Substitutions in a minibinder against a Xaa-Pro dipeptidyl-peptidase-like domain-containing protein

The surface covered by the binder consisted largely of loops: a glycine-rich stretch bearing a tyrosine, and a neighboring loop bearing phenylalanine and histidine, with positively charged helical residues alongside. It belonged to a Xaa-Pro dipeptidyl-peptidase-like domain-containing protein from Gammaproteobacteria, the target of a 94-residue helical minibinder. All structures and effects on binding described here were computed by a predictive model, and none was measured.

Target sequence: MTGRPPPPERVFIDGPAGPVEALVERPATPAHGLFAVCCHPHPLYGGTMDNKVVHALARAARDVGVPAIRFNFRGVGGSQGSYDDGIGETDDALAVADWATAEFGGRPLAMGFSFGSFVAYGLALSRAAERLVLVAPPVQRFDFTQLAVPHCPWLVVQGDADELVNHEAVTGWTRSLKPAPEVSLFAGADHFFHGRISELRDAVKGWLEAS

Starting binder sequence: LSEAEERAILREIRSLLEQFRYARRQGDTAAARALADEMKEIIREVAKENPLMQIFFDQYFDDDDDDDDDDEFFMWFDNVIRNYLRFYRRVFFR

Modelled complex:
């Protein structure tokens, strides 16, 4: 009856290109002193906050007691503005993080899938995130190497059958970093983690609990 | 697909979405689920015809991705179909 988290709450957050549509998932029992900002995949390929991977990331955070905010980047869903090649989208994520600081206190857990991982990486650097989770980071399409290396604990999740992001490019990139992140390589998983969403959620949840 | 066929698909999904919303308001979860499955099948068939539409299908649908309780699923599905209609128009009618 009452051990369940409340249903998601829709809010509109003041963003730099206008209102940002968001869904806030509050945990049944808050823990960790964090809030999660969950960044969705590429808008031009139909990505939204309702993407299955991003939904799973938000659920993993909520299930360990971390309020989770999914939001639509500029020009997606009910959010104003238009696609801005990751620059404006990062500014949208910063605005969401600032709203969440005022709402919940604490520090960010930055999370992102595909294109959203590039945004989450920028958020983590700009707001000194406490933790960072990247899923399938498109290291050949967006230049992570021009950015600083995060000092917080962070996790990279990657499928080795990913048809859109070369997993060897991802593991090569992460091995080159000092310090390197933890990497979870999912044997046989494709870009969207078909049939593996629950496993992905549980892996992220376990990492958050162990950290 | 011809332009006429593409427009007919768009109209059909819109009609099914309205029927889905009606079934939800009536509490008829079996009808709502059946209508969602029908829309998913149309979307799957469109995906076979266009690589961008296949990418859309792959990020929202698979054979074992039905989750949570009916209310969460229905809210999610409604949002996905609204996004699909926008994406479909962008791909075929720009």
């Amino acid at each position: 009856m009452t051990g369940r988290p409340p249903p998601p709450e829709r809010v509109f957050i003041d963003g730099p290109a206008g209102p940002v549509e968001a869904l806030v998932e509050r945990p049944a029992t808050p823990a960790h002193g964090l809030f999660a900002v969950c960044c969705h995949p590429h808008p031009l390929y139909g990505g939204t906050m309702d993407n299955k991977v991003v939904h799973a990331l938000a659920r993993a955070a909520r299930d360990v007691g971390v309020p989770a905010i999914r939001f639509n980047f500029r020009g997606v869903g009910g959010s104003q503005g238009s696609y801005d090649d990751g620059i404006g989208e990062t500014d949208d994520a910063l605005a969401v993080a600032d709203w969440a600081t005022a709402e919940f206190g604490g520090r960010p857990l930055a999370m992102g899938f595909s294109f959203g991982s590039f945004v989450a990486y920028g958020l983590a650097l700009s707001r000194a995130a406490e933790r960072l989770v990247l899923v399938a980071p498109p290291v050949q399409r967006f230049d992570f190497t021009q950015l600083a290396v995060p000092h917080c604990p962070w996790l990279v999740v990657q499928g080795d059958a990913d048809e859109l992001v070369n997993h060897e490019a991802v593991t090569g990139w992460t091995r080159s970093l000092k310090p390197a992140p933890e990497v979870s390589l999912f044997a046989g998983a494709d870009h969207f983690f078909h049939g593996r969403i629950s496993e992905l959620r549980d892996a992220v949840k376990g990492w958050l609990e162990a950290s | 697909l011809s332009e006429a066929e593409e427009r007919a698909i768009l109209r059909e999904i819109r009609s099914l979405l309205e029927q889905f919303r009606y079934a939800r308001r009536q509490g008829d979860t079996a009808a709502a689920r059946a209508l969602a499955d029908e829309m998913k099948e149309i979307i799957r068939e469109v995906a076979k015809e266009n690589p961008l539409m296949q990418i859309f299908f792959d990020q929202y649908f698979d054979d074992d991705d039905d989750d949570d309780d009916d209310d969460e699923f229905f809210m999610w599905f409604d949002n996905v179909i609204r996004n699909y209609l926008r994406f479909y128009r962008r791909v075929f009618f720009r």

In the starting model, the binder's third helix lay against target Tyr45, Gly46, Asn51, Phe192 and His194, while its fifth helix reached target Pro8, Asp50, Arg59 and the glycine-rich loop. Each variant was made from the working design, meaning the best design found up to that point.

Substitution of Gln59 to Leu, in the binder's third helix, was predicted to improve binding. The glutamine had hydrogen-bonded to target Asn51 and the backbone of Tyr45 while resting against Phe192. Leucine gave up the side-chain hydrogen bonds but lay against both Pro41 and Phe192 of the target, with a backbone hydrogen bond to Asn51. Nearby, binder Phe61 gained a backbone hydrogen bond to target Lys52. The proline and phenylalanine rings offer a nonpolar surface, which probably suited leucine better than an amide. Leu59 was carried forward.

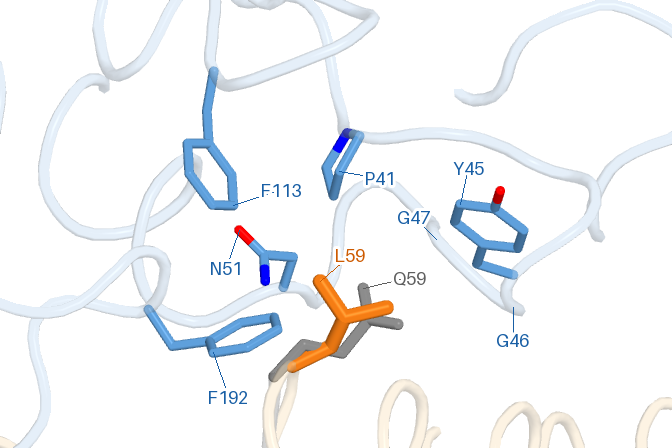
Gln59 to Leu among target Pro41, Tyr45, Asn51 and Phe192, with the old side chain in gray, the new one in orange and target residues in blue. Only one of the repeated predictions is pictured each time, with dashes for its possible hydrogen bonds; the discussion ignores those that don't recur across predictions.

With Glu38 to Gln and Asp65 to Met together, computed binding went up. Position 38, in the second helix, had no lasting contact with the target in either form. In the fourth helix, Asp65 had touched target Ser198, whereas methionine reached Lys52 and Ile197. Binder Asp62 also gained a salt bridge to target Lys52 and contact with His194, while binder Asp63 lost contact with target Ile197. A flexible nonpolar side chain can cover both an isoleucine and the hydrocarbon part of a lysine, making Met65 the likelier contributor, although neither substitution was tested alone. Both entered the working design.

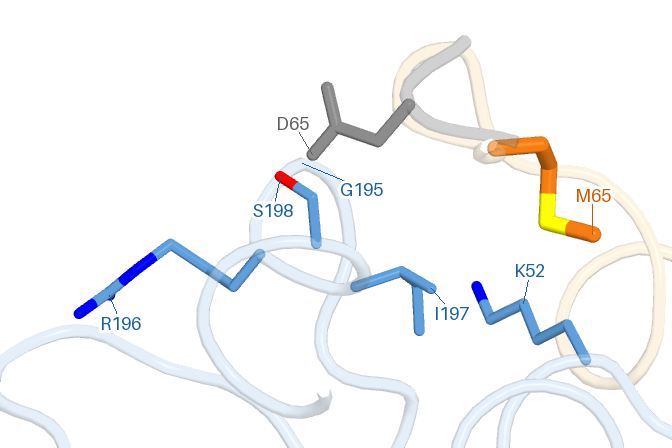
Asp65 to Met beside target Lys52, Ile197 and Ser198.

Combining Phe61 to Met with Phe87 to Asn left predicted binding about the same. Phe61, in a binder loop, had only grazed target Lys52 and His194, and methionine made a backbone hydrogen bond to Lys52. In the fifth helix, Phe87 had covered target Tyr45 and Gly46, which asparagine did not reach. Binder Leu52 and Ile55 also lost contact with that tyrosine, while binder Asp66 and Asp69 gained polar interactions with target Arg201 and Arg62, respectively. These gains and losses may have offset one another. Neither substitution was kept.

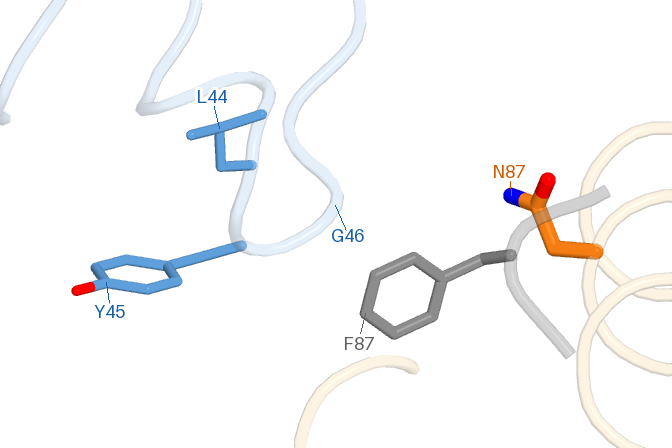
Phe87 to Asn beside target Leu44, Tyr45 and Gly46.

A variant carrying Leu59 to Phe, Asp62 to Asn and Glu72 to Asp was predicted to bind far worse. The phenylalanine kept leucine's partners and added target Tyr45, Gly46, Gly47 and Phe113, but wider contact need not mean a better fit, and the ring may have crowded the site. Asparagine at loop position 62 lost the salt bridge to target Lys52. In the fifth helix, the shorter Asp72 still paired with target Arg59 but no longer reached Arg62 or Pro8. Any of these changes could have contributed, and the working design stayed as it was.

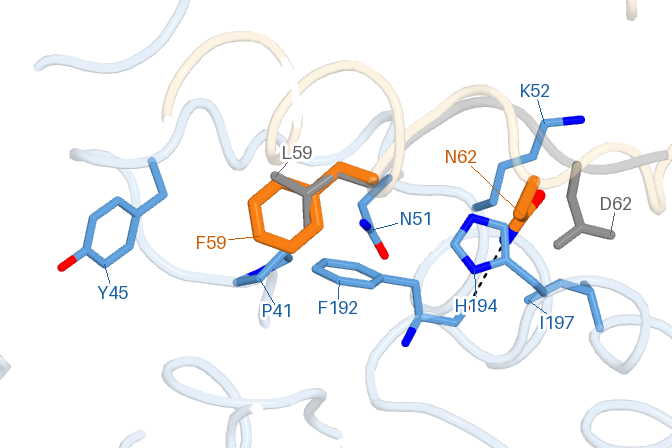
Leu59 to Phe and Asp62 to Asn among target Pro41, Tyr45, Lys52, Phe192 and His194.

Changing Asp58 to Asn in the third helix had little effect on computed binding. Aspartate had rested against target Phe192 and His194 and hydrogen-bonded to the histidine. Asparagine lost the interactions with His194 but preserved the Phe192 contact and a backbone hydrogen bond to target Lys52. Neither the charge nor the bond to histidine therefore appeared essential at this position. The substitution was not retained.

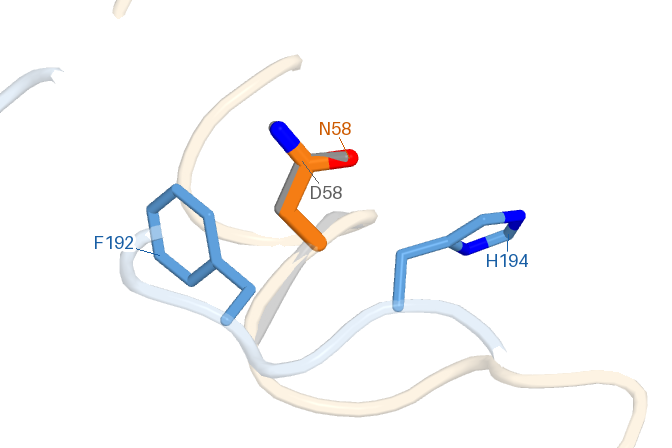
Asp58 to Asn next to target Phe192 and His194.

On its own, Asp62 to Asn was predicted to impair binding. The aspartate had formed a salt bridge with target Lys52 and a hydrogen bond to the backbone of Gly195. Asparagine stayed against target His194 and Ile197 and bonded to the backbones of Phe192 and Gly195, but left Lys52, as did the backbone hydrogen bonds from binder Asp58 and Leu59. Because the two side chains are almost equal in size, the loss of charge was the likely cause. This suggested that Asn62 accounted for part of the larger decline seen when it accompanied Phe59 and Asp72. Asp62 remained in place.

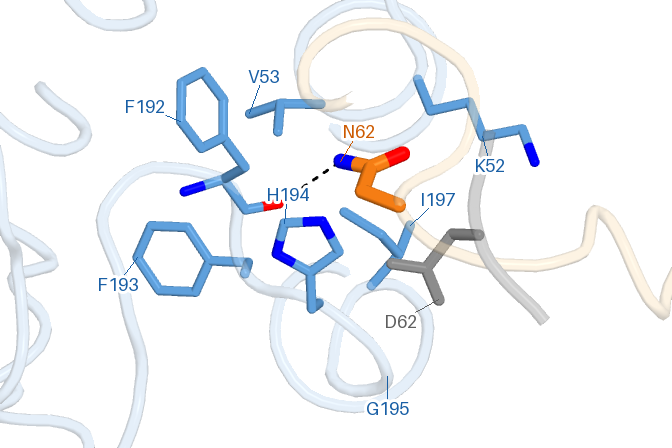
Asp62 to Asn among target Lys52, Phe192, His194, Gly195 and Ile197.

When Phe61 to Met was paired with Asp64 to Gln, computed binding went down sharply. Met61 again made a backbone hydrogen bond to target Lys52. Asp64, in the fourth helix, had hydrogen-bonded to the backbones of target Ile197 and Ser198 and to the serine side chain, whereas glutamine merely touched Gly195. Binder Met65 also lost contact with target Lys52. Ile197 and Ser198 begin a target helix, where exposed backbone NH groups commonly favor a carboxylate. Since Met61 had been tolerated in another pairing, removal of this acid was the more plausible cause, though it was not isolated. The pair was discarded.

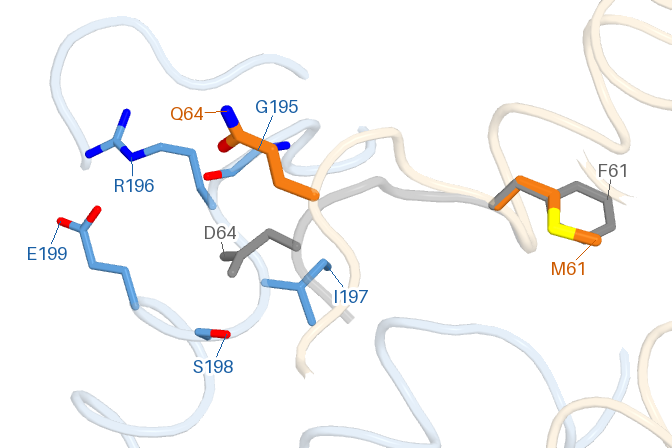
Asp64 to Gln and Phe61 to Met, with the target segment from Gly195 to Glu199.

The variant with Trp76 to Val, in the fifth helix, was predicted to bind worse. Tryptophan had lain against target Asp50 and His55 and hydrogen-bonded to the Asp50 backbone. Valine scarcely reached Asp50, and binder Asn79 lost its own hydrogen bond to that residue. The site apparently benefited from the broad indole ring and its NH donor, neither of which a small branched side chain supplies. The working design kept Trp76.

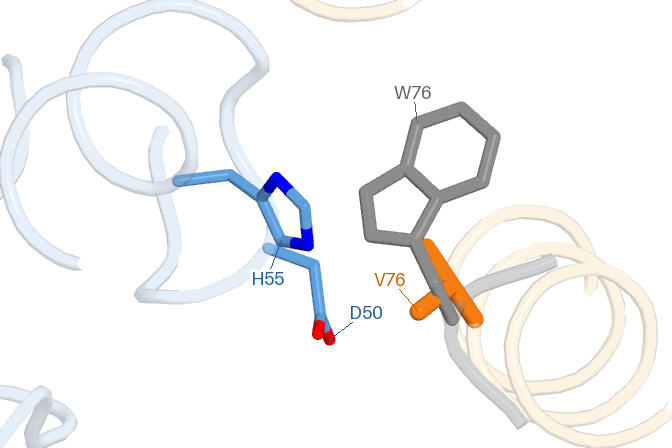
Trp76 to Val beside target Asp50 and His55.

One turn along the same helix, Val80 to Pro was predicted to impair binding severely. Valine had only brushed target Asp50; proline sat more fully against it, while binder Asp64 lost its packing against target Ser198. These small shifts did not explain so large an effect. Proline lacks the backbone NH needed within a helix, so it may have disturbed the segment that presented binder Trp76 and its neighbors. It was not carried forward.

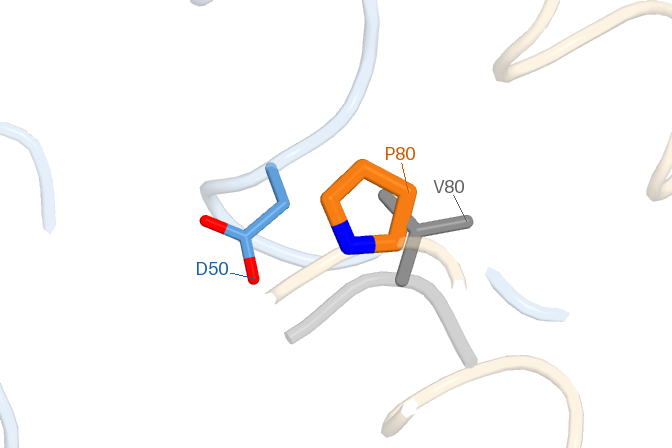
Val80 to Pro next to target Asp50.

After Asp64 to Leu and Arg86 to Met, computed binding fell steeply. The binder could not be placed reliably on the target, so no new contacts could be assigned. Beforehand, Arg86 in the fifth helix had made only marginal contact with target Gly77, whereas Asp64 had been hydrogen-bonded to target Ile197 and Ser198. A leucine side chain cannot accept such bonds, which again pointed to position 64 without excluding a part for Met86. Both substitutions were dropped.

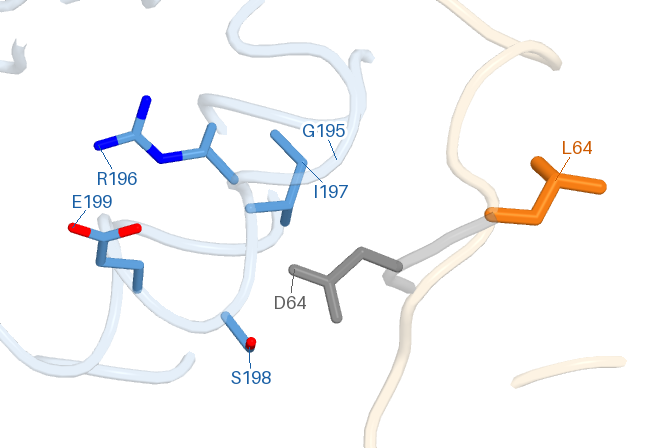
Asp64 to Leu, laid onto the earlier design's pose beside target Gly195 to Glu199.

Together, Asp64 to Glu, Met75 to Phe and Asn83 to Asp were predicted to improve binding. Glutamate preserved the charge and the bonds to the backbones of target Ile197 and Ser198, and it exchanged the bond to the serine side chain for one to the Arg196 backbone. In the fifth helix, Phe75 covered target Pro8 and Leu23 as methionine had, but with a broader, more rigid surface. Asp83 added a hydrogen bond to target Thr48, which asparagine had only touched, although it also brought a negative charge near target Asp50. Elsewhere, binder Phe56 and Met65 gained contacts with target Gly46 and His55, respectively. The result was consistent with a preference for an acid at position 64, but the gain could not be assigned to any one substitution. All three joined the working design.

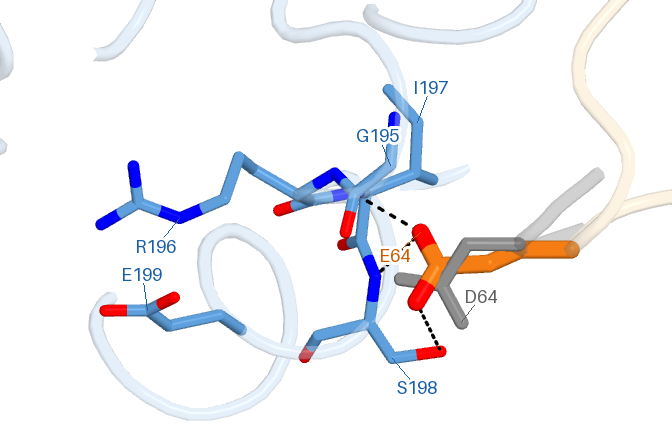
Asp64 to Glu beside target Gly195, Arg196, Ile197 and Ser198.

Ser2 to Thr, near the binder's amino terminus, made no appreciable difference to predicted binding. Neither residue engaged the target consistently. Binder Phe56 lost its contact with target Gly46, apparently at little cost. The working design was unchanged.

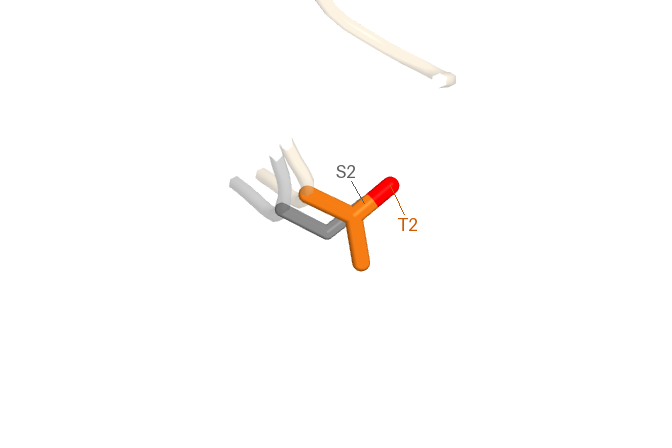
Ser2 to Thr, with no target residue near enough to be drawn.

A variant combining Lys40 to Arg, Asp58 to Asn and Tyr60 to His was predicted to bind about as well as the working design. Position 40, in the second helix, had no steady partner on the target, and Asn58 here reproduced the aspartate's contacts. In the third helix, Tyr60 had hydrogen-bonded to target Gly46 and Thr48 and rested on Asp50 and Asn51. Histidine kept the bond to the Gly46 backbone and touched Thr48 and Asn51, but lost the Thr48 hydrogen bonds. A smaller polar ring thus seemed adequate, at least in this combination. The variant was not adopted.

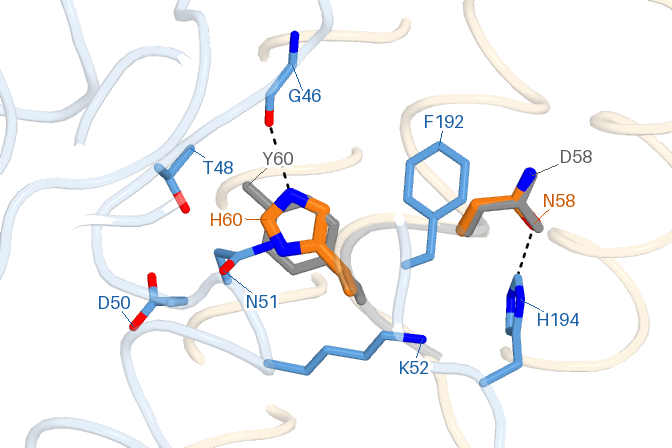
Tyr60 to His and Asp58 to Asn among target Gly46, Thr48, Asn51, Phe192 and His194.

With Glu3 to Pro, Ile13 to Val and Asp58 to Asn, computed binding stayed roughly level. Positions 3 and 13, in the first helix, made no persistent target contact before or after. Asn58 remained against target Phe192 and His194 without the hydrogen bond to the histidine, again suggesting that this bond was dispensable. Proline is generally easier to accommodate at the start of a helix than in its middle, which may explain the contrast with position 80. None of these substitutions was kept.

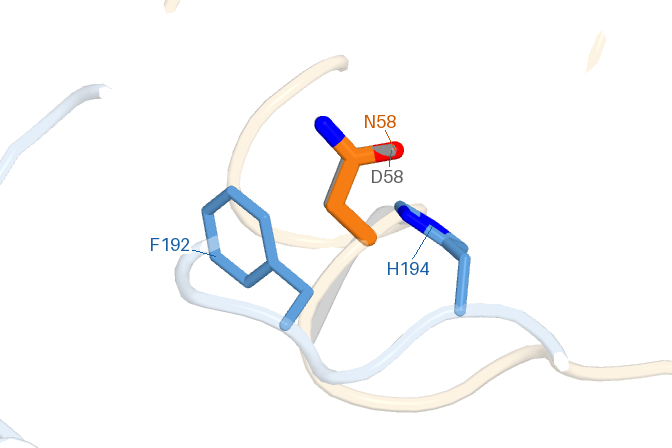
Asp58 to Asn alongside target Phe192 and His194.

Val46 to Ala and Ala47 to Gly, both in the binder's second helix, left predicted binding essentially unchanged. Neither position had a steady target contact in either form, so shortening the side chains removed nothing directly from the interface. The pair was not carried forward.

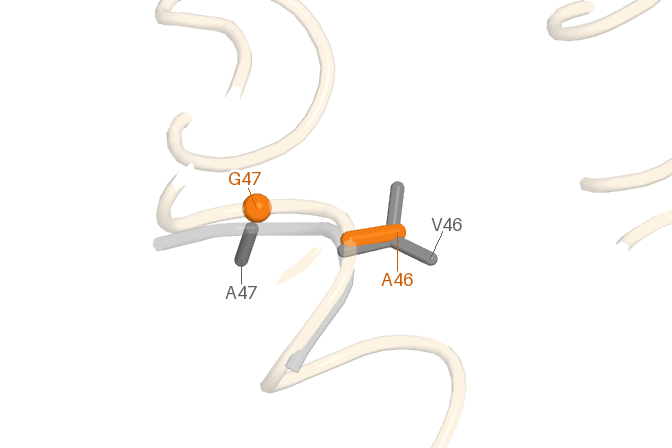
Val46 to Ala and Ala47 to Gly, with no target residue lying close enough to be shown.

The best design overall carried Glu38 to Gln, Gln59 to Leu, Asp64 to Glu, Asp65 to Met, Met75 to Phe and Asn83 to Asp. It was predicted to bind far better than the starting binder, and its interface was modelled with confidence.

Final binder sequence: LSEAEERAILREIRSLLEQFRYARRQGDTAAARALADQMKEIIREVAKENPLMQIFFDLYFDDEMDDDDDDEFFFWFDNVIRDYLRFYRRVFFR

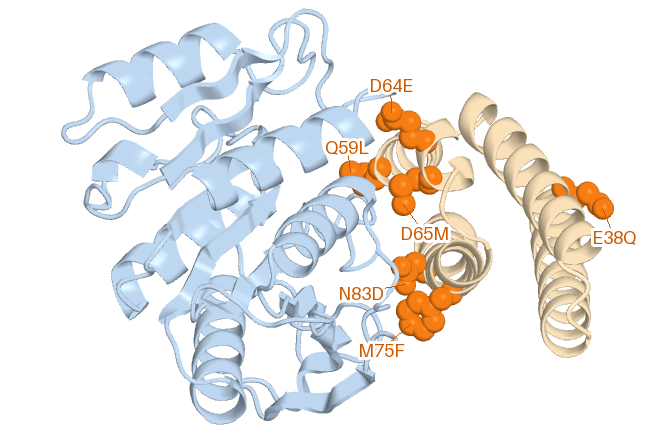
The whole final complex, with the target in pale blue, the binder in pale orange and side chains that differ from the start as orange spheres.

Taken together, the predictions favored well-placed acids interspersed with nonpolar side chains. The clearest evidence, from single substitutions, supported leucine at binder position 59 against target Pro41 and Phe192, aspartate at 62 paired with target Lys52, and tryptophan at 76 over target Asp50 and His55. Combined substitutions suggested a carboxylate at binder position 64 facing the target backbone from Arg196 to Ser198. Less directly, they supported methionine at 65 near target Lys52, glutamate at 72 spanning target Arg59 and Arg62, phenylalanine at 75 on target Pro8 and Leu23, and aspartate at 83 bonded to target Thr48. Binder position 58 accepted an acid or its amide, position 60 appeared to accept tyrosine or histidine, and variants altered only away from the interface brought no gain. The predictions argued against neutralizing binder position 62 or 64, shrinking Trp76 to a small aliphatic residue, placing proline within the fifth helix, and combining a bulky ring at 59 with a neutral 62 and a shortened acid at 72.